# Tuning a minibinder against a Sphingomonas lysozyme

The target is a lysozyme from an unclassified Sphingomonas.

Target sequence: MVGILTICDGDTANVKAGQVETRAGCQARLERQILAHAQPVMACIPQLAAPGIDYQRWAAISLAYNVGTSAVCKSSMARHFRAGRWRQGCNAILMWNRAGGRVVRGLTLRRERERAICLRGL

Starting binder: MLTSFRLLLVIYRALERLMREFGLEDDRAPERIRREFRRLVERVARRPGFAMTGAEHAEMESLYDQINDALAANPRRSAAYFRLFDEELAQ

Predicted structure:
């Protein structure tokens, strides 16, 4: 939830040329997209149901929104989360910095932000 | 910007520092993993632009998993590795 609000507050990435989306509309659309990924991620990483790890749960779901649920379920982050190694799983987010076989600067910055959120409360 | 090679160095240097801090030179698994990381770092460092292939990226991810699997039984070492990782990343 926190990261969703940040994206809509300071990011125009979801606004196409000639279109204007309200702040509430942007948040509702992002929330639907994030929630659509929550259930499959929670199924493959049951440890995310534990109390006290809201930021880690959010980071896993947010990554799945970006890279796909199947990729997250097979990832180092998922492996470490299943073992109760939360910090190690958060650090594994940094591995997701490539598209088309190349490092992409925008992905790198996003992964760094997601890692920072993931580490909150730990 | 955090490149794949810089991330590789963060993971590797954190392990080197951990082994020095805890005297792990006689522990076969951490020492084996360090040697494999060193070989990967040297291979990538010789390449123009320090480009990592997809296979090398997967190798880095596997070695990262192996470090944390090897440290899992020792919470003090695991916590120290996380601290050292964070310190290297901040540089």

Every structure and every change in binding described here is a computed prediction, not a measurement.

## Round 1: N68M/F82Y

Q: The binder's Asn68 rests against target His80 and Gln88, and its Phe82 against target Arg87, Asn91 and Leu119. Does N68M/F82Y make binding stronger, weaker or no different?

A: Much weaker, the prediction says, so the parent sequence stays. The variant cannot be placed reliably on the target, and neither swap can be blamed alone.

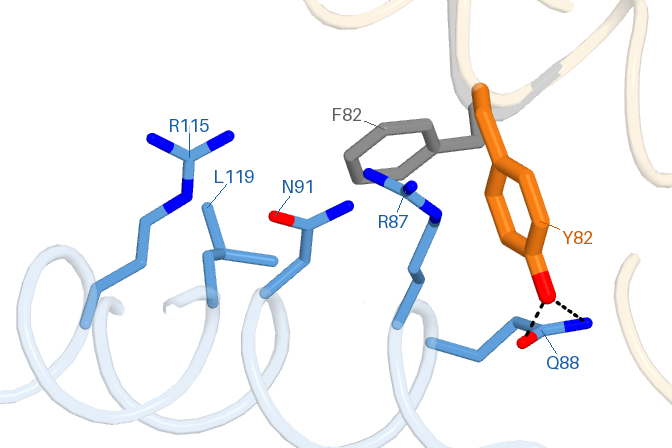
F82Y near target Arg87, Asn91 and Leu119, with the old side chain gray, the new one orange and target residues blue. In every panel, a dashed line is a polar contact in that particular model; some don't hold up in repeat predictions, and the text doesn't count them.

## Round 2: L7K/L89N

Q: Binder Leu7 touches target Leu94 and Met95, while binder Leu89 touches target Leu94 and Arg115. What happens to binding with L7K/L89N?

A: It probably deteriorates sharply, and both swaps are dropped. No trustworthy bound arrangement emerges. Charged or polar side chains are likely poor partners for this greasy patch.

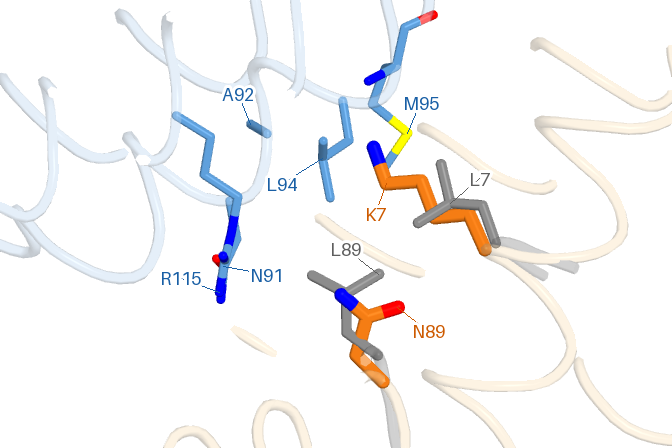
L7K/L89N laid onto the parent's pose, near target Leu94, Met95 and Arg115.

## Round 3: L2F/F82Y

Q: Leu2, in a binder loop, meets target Leu94, and binder Phe82 lies against target Arg87, Asn91 and Leu119. Should we expect L2F/F82Y to improve the binder?

A: No, expect a decline, so the parent sequence stands. Both swaps add bulk, but the modelled complex is too uncertain to show whether that matters.

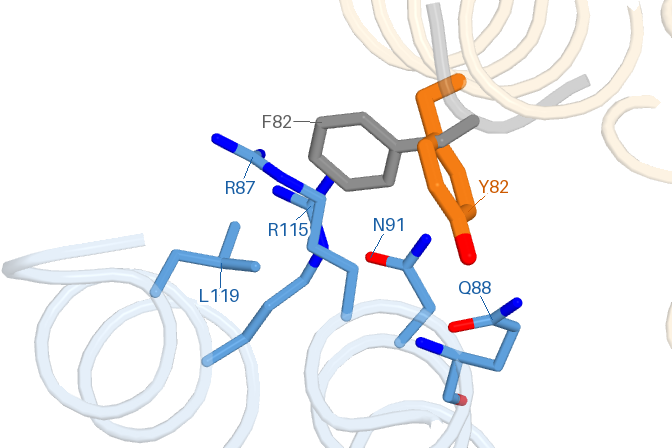
F82Y beside target Arg87, Asn91 and Leu119.

## Round 4: L2F/F85I

Q: The binder's Leu2 and Phe85 both contact target Leu94, with Phe85 also reaching target Asn91. Where does L2F/F85I belong: stronger, weaker or unchanged?

A: It is predicted to be far weaker and is discarded. Its placement is unclear, though reshaping both side chains may spoil the fit around target Leu94.

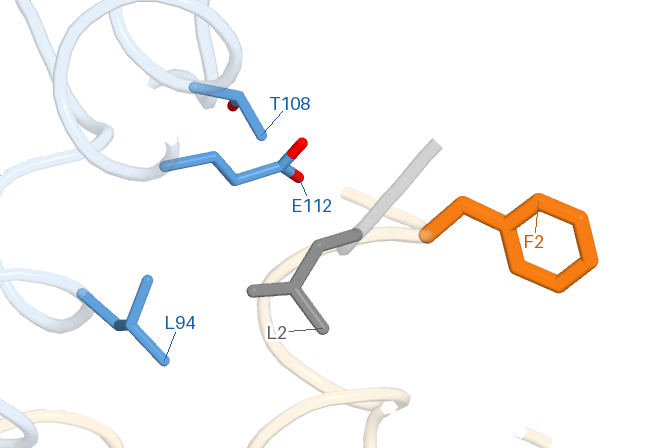
L2F overlaid on the parent's pose, with target Leu94, Thr108 and Glu112.

## Round 5: N68S

Q: Asn68, on the binder's third helix, leans on target His80 and Gln88. How does binding respond to N68S?

A: It probably deteriorates, so Asn68 stays. There is no dependable structure to inspect, but serine may be too small to fill the space between those target residues.

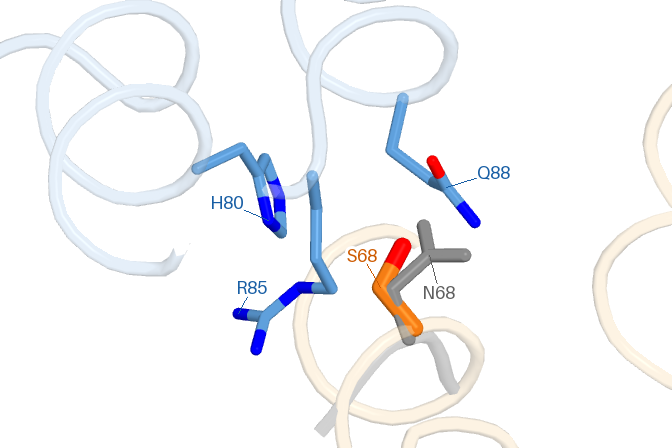
N68S with target His80, Arg85 and Gln88.

## Round 6: A45R/H57Q

Q: Ala45, on the binder's second helix, has no lasting target contact. His57, on its third, hydrogen-bonds to the backbone of target Met95 and touches target Arg98. Would A45R/H57Q be an improvement?

A: Yes, improvement is expected, and both swaps enter the parent sequence. Binder Arg45 still has no steady partner, and Gln57 repeats the histidine's contacts, so the contacts do not explain the gain.

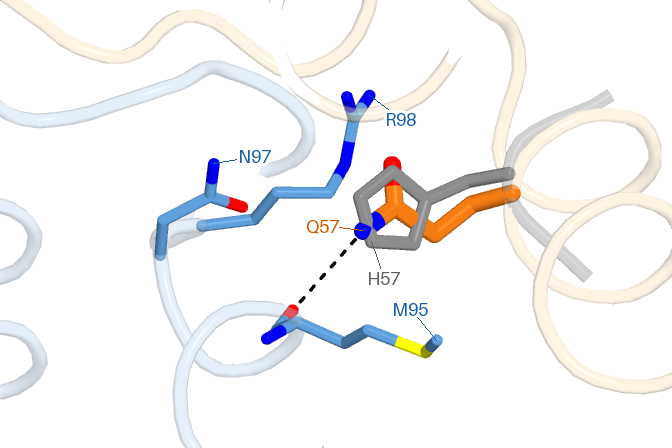
H57Q beside target Met95, Asn97 and Arg98.

## Round 7: A72I/D86E

Q: Binder Ala72 just grazes target Arg85, and binder Asp86 forms a salt bridge with target Arg115. Is A72I/D86E stronger, weaker or the same?

A: Far weaker in the prediction, with no reliable placement, so neither swap is kept. Isoleucine might crowd the interface, or the longer glutamate might misalign the salt bridge despite keeping the charge.

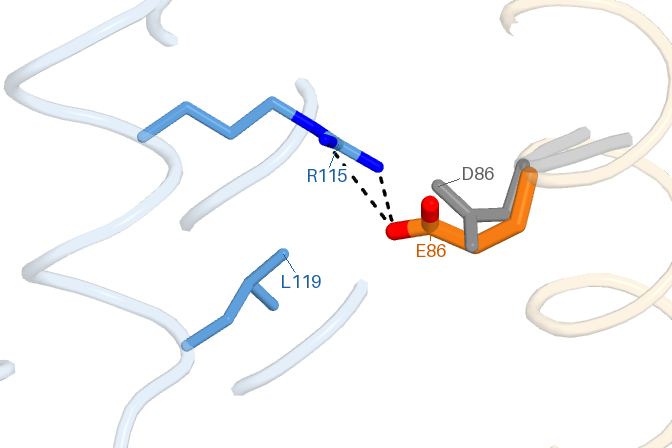
D86E near target Arg115 and Leu119.

## Round 8: L89I

Q: Leu89, on the binder's fourth helix, nestles against target Leu94 and Arg115. What does L89I do to binding?

A: Binding probably declines, and leucine stays. Ile89 only brushes those residues, although binder Leu2 gains a backbone hydrogen bond to target Glu112. Isoleucine branches closer to the backbone, which likely puts the same bulk in a less useful place.

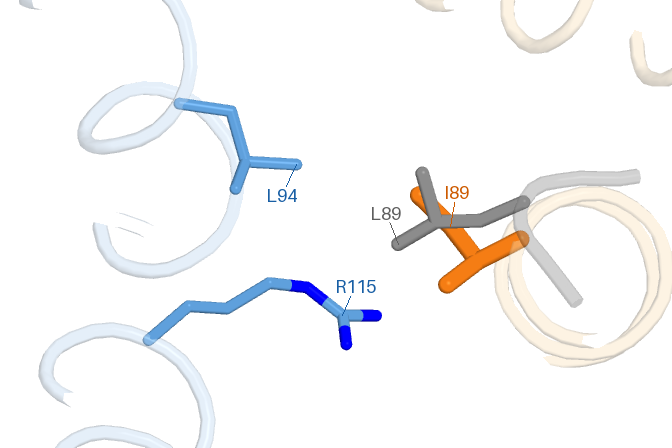
L89I with target Leu94 and Arg115.

## Round 9: G54D/E61A

Q: On the binder's third helix, Gly54 hardly reaches target Arg98. Nearby Glu61 hydrogen-bonds to the side chain and backbone of target Ser76 and touches target Met95. Should G54D/E61A help?

A: Yes, expect better binding, and this becomes the parent sequence. Binder Asp54 forms a salt bridge with target Arg98, while Ala61 gives up target Ser76 but keeps Met95. Binder Tyr64 also gains contact with target His80. The new charge pair plausibly helps, though neither swap is tested alone.

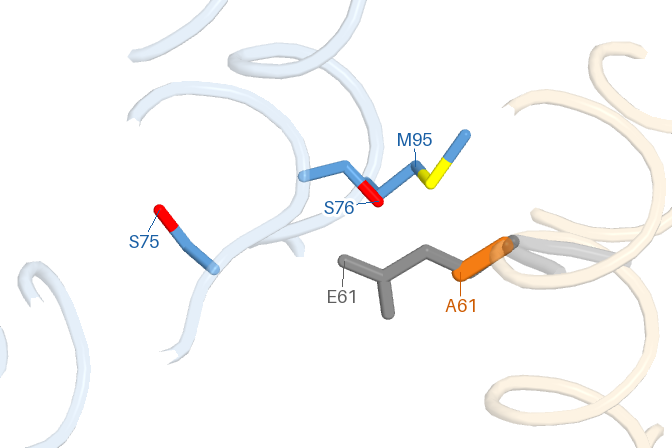
E61A near target Ser75, Ser76 and Met95.

## Round 10: F82H/D86S

Q: Binder Phe82 contacts target Arg87, Asn91 and Leu119, and binder Asp86 pairs with target Arg115. Which bin fits F82H/D86S: stronger, weaker or no change?

A: No real change is predicted, so the parent sequence stays. His82 still touches target Arg87 and Leu119 and now hydrogen-bonds to Asn91. Ser86 holds target Arg115 with a hydrogen bond instead of a salt bridge, and binder Ser4 loses its bond to target Asn97. Gains and losses may cancel.

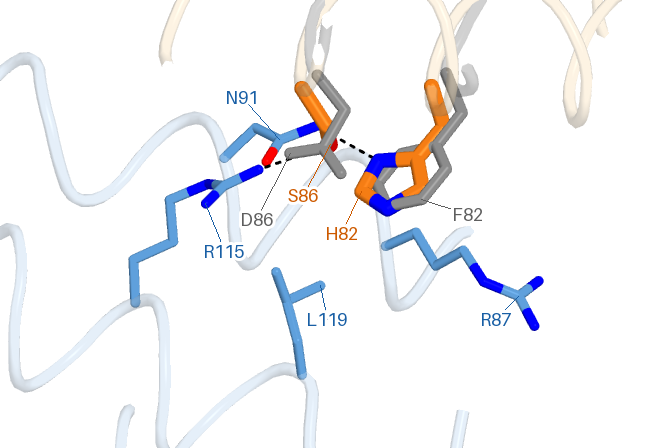
F82H/D86S among target Arg87, Asn91, Arg115 and Leu119.

## Round 11: Q57N

Q: Binder Gln57 hydrogen-bonds to the backbone of target Met95 and lies against target Arg98. What happens when the binder carries Q57N?

A: Binding probably falls steeply, so glutamine is retained. Asn57 still touches target Arg98 but loses the hydrogen bond. Asparagine offers the same amide on a chain one carbon shorter, apparently too short to reach the target's backbone.

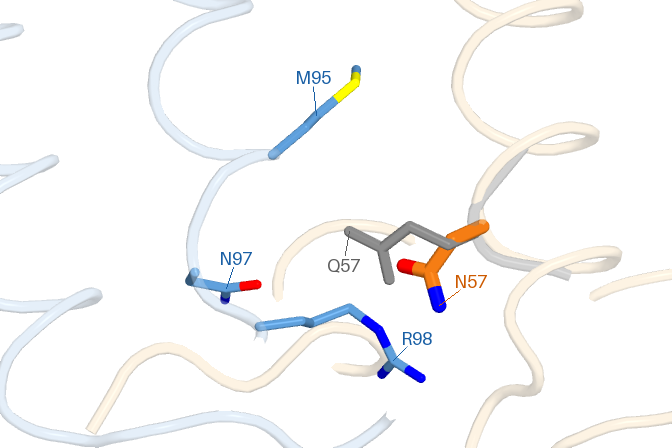
Q57N beside target Met95, Asn97 and Arg98.

## Round 12: Y64L

Q: Tyr64, on the binder's third helix, sits among target His80, Gln88, Ala92 and Met95 and hydrogen-bonds to the Gln88 backbone. Should we expect a gain from Y64L?

A: No, expect a large decline, and the swap is rejected. The binder docks differently, with Leu64 against target Trp58 and Tyr65. Leucine lacks both the broad ring and the hydroxyl, which suggests that tyrosine anchors the original arrangement.

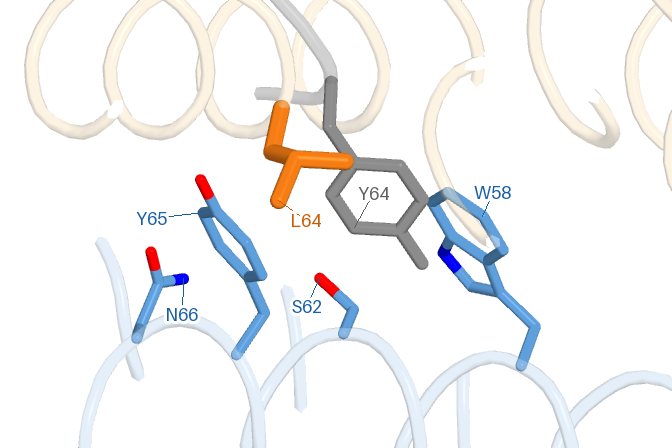
Y64L with the old binder laid onto the new pose, near target Trp58, Ser62, Tyr65 and Asn66.

## Round 13: L2D/F85Y

Q: Binder Leu2 touches target Leu94, and binder Phe85 touches target Asn91 and Leu94. Does L2D/F85Y strengthen binding, weaken it or leave it level?

A: Predicted binding weakens greatly, and the parent sequence stands. Asp2 finds no stable partner, while Tyr85 contacts target Leu94 and Arg115 and hydrogen-bonds to Glu112. The binder shifts: its Thr3 replaces Met1 against target Arg105 and Thr108, its Gln57 gains a hydrogen bond to target Arg98, and its Ser4 lets go of target Asn97. The new polar bonds seemingly cannot repay the disrupted fit.

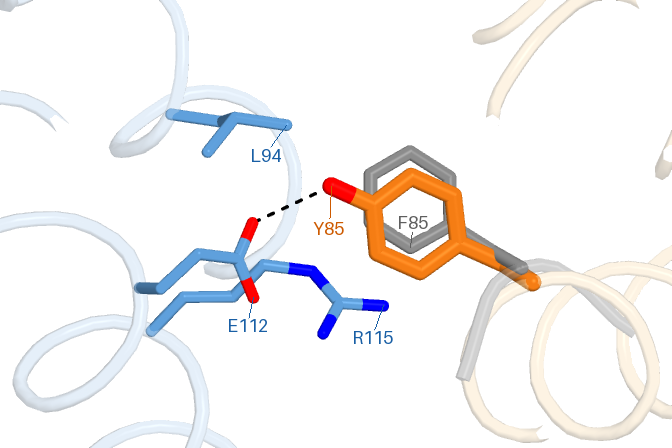
F85Y with the old binder superimposed on the new pose, near target Leu94, Glu112 and Arg115.

## Round 14: L2I/A61N

Q: The binder's Leu2 and Ala61 rest on target Leu94 and Met95, respectively. How does binding fare with L2I/A61N?

A: It probably deteriorates badly, so neither swap survives. No convincing complex is modelled. Altered branching beside target Leu94 or a short polar amide beside Met95 could be responsible.

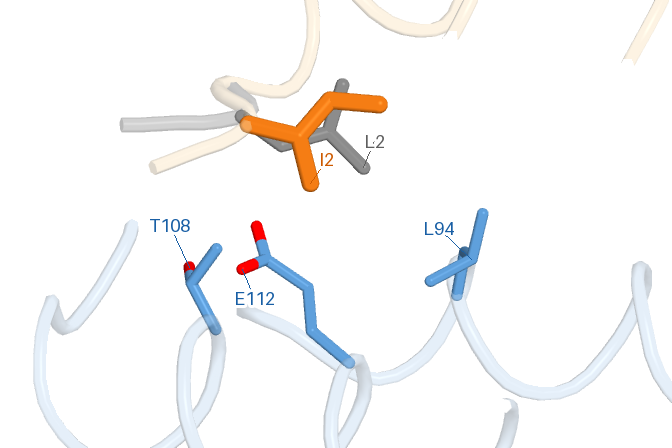
L2I near target Leu94, Thr108 and Glu112.

## Round 15: F82N

Q: Phe82, on the binder's fourth helix, lies against target Arg87, Asn91 and Leu119. If we introduce F82N, should the binder improve?

A: Yes, improvement is expected, and F82N joins the parent sequence. Asn82 contacts target Arg87 and Gln88. Elsewhere, binder Gln57 gains a hydrogen bond to target Asn97, and binder Tyr64 loses touch with target Ala92. A small amide may suit the polar surroundings of position 82 better than a ring does.

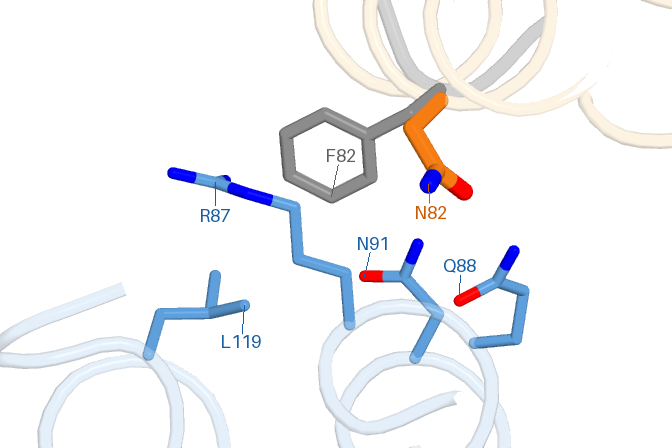
F82N among target Arg87, Gln88, Asn91 and Leu119.

## Round 16: A61E/N68V

Q: Binder Ala61 touches target Met95, and binder Asn68 touches target His80 and Gln88. Is A61E/N68V stronger, weaker or unchanged?

A: Predicted binding is about the same, so the parent sequence is kept. Glu61 restores the hydrogen bonds to target Ser76, and Val68 adds target Arg85 to its neighbors. However, the binder's Tyr64, Asp65 and Ala72 lose packing against target His80, Ser76 and Arg85, respectively, which may offset those gains.

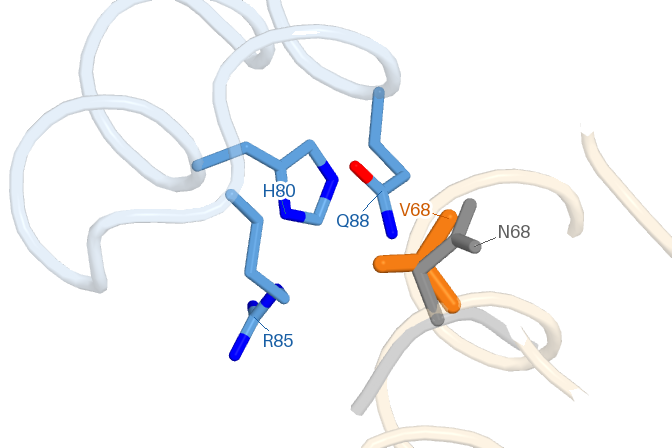
N68V with target His80, Arg85 and Gln88.

## The resulting design

The best design carries A45R/G54D/H57Q/E61A/F82N. It is predicted to bind far better than the starting binder, and its interface is modelled with confidence.

Final binder: MLTSFRLLLVIYRALERLMREFGLEDDRAPERIRREFRRLVERVRRRPGFAMTDAEQAEMASLYDQINDALAANPRRSAAYNRLFDEELAQ

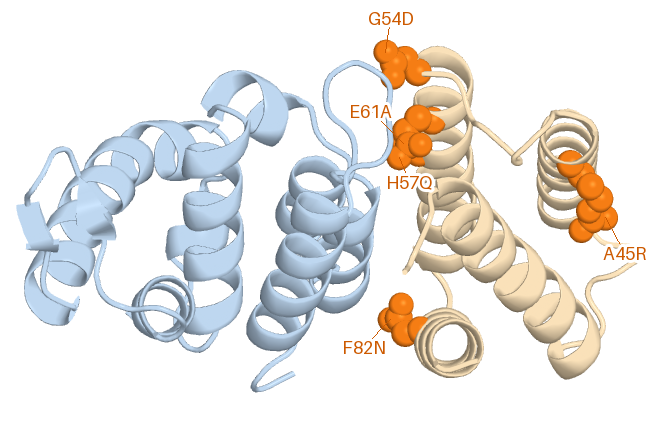
The final complex, with the target pale blue, the binder pale orange and side chains that differ from the start as orange spheres.

## What this target wants from a binder

The predictions favor hydrophobic cover over target Leu94 and Met95, supplied by binder Leu2, Leu7, Phe85 and Leu89. Every variant that alters this group fares worse, although only L89I is tested alone.

On the binder's third helix, they favor tyrosine at 64 and a side chain long enough to hydrogen-bond at 57, such as glutamine, both engaging the target's backbone. Position 68 appears to accept asparagine or valine better than serine. Ala61 suffices alongside Asp54, and on the fourth helix, asparagine is preferred to phenylalanine at 82.

The favored design also answers the target's arginines with acids: binder Asp54 pairs with target Arg98, Asp69 with Arg79 and Arg85, and Asp86 with Arg115.

The predictions argue against shortening binder Gln57, trading its Tyr64 for leucine, or putting polar residues in its hydrophobic group. Even conservative swaps deserve caution, because reach and shape appear to matter as much as chemical class.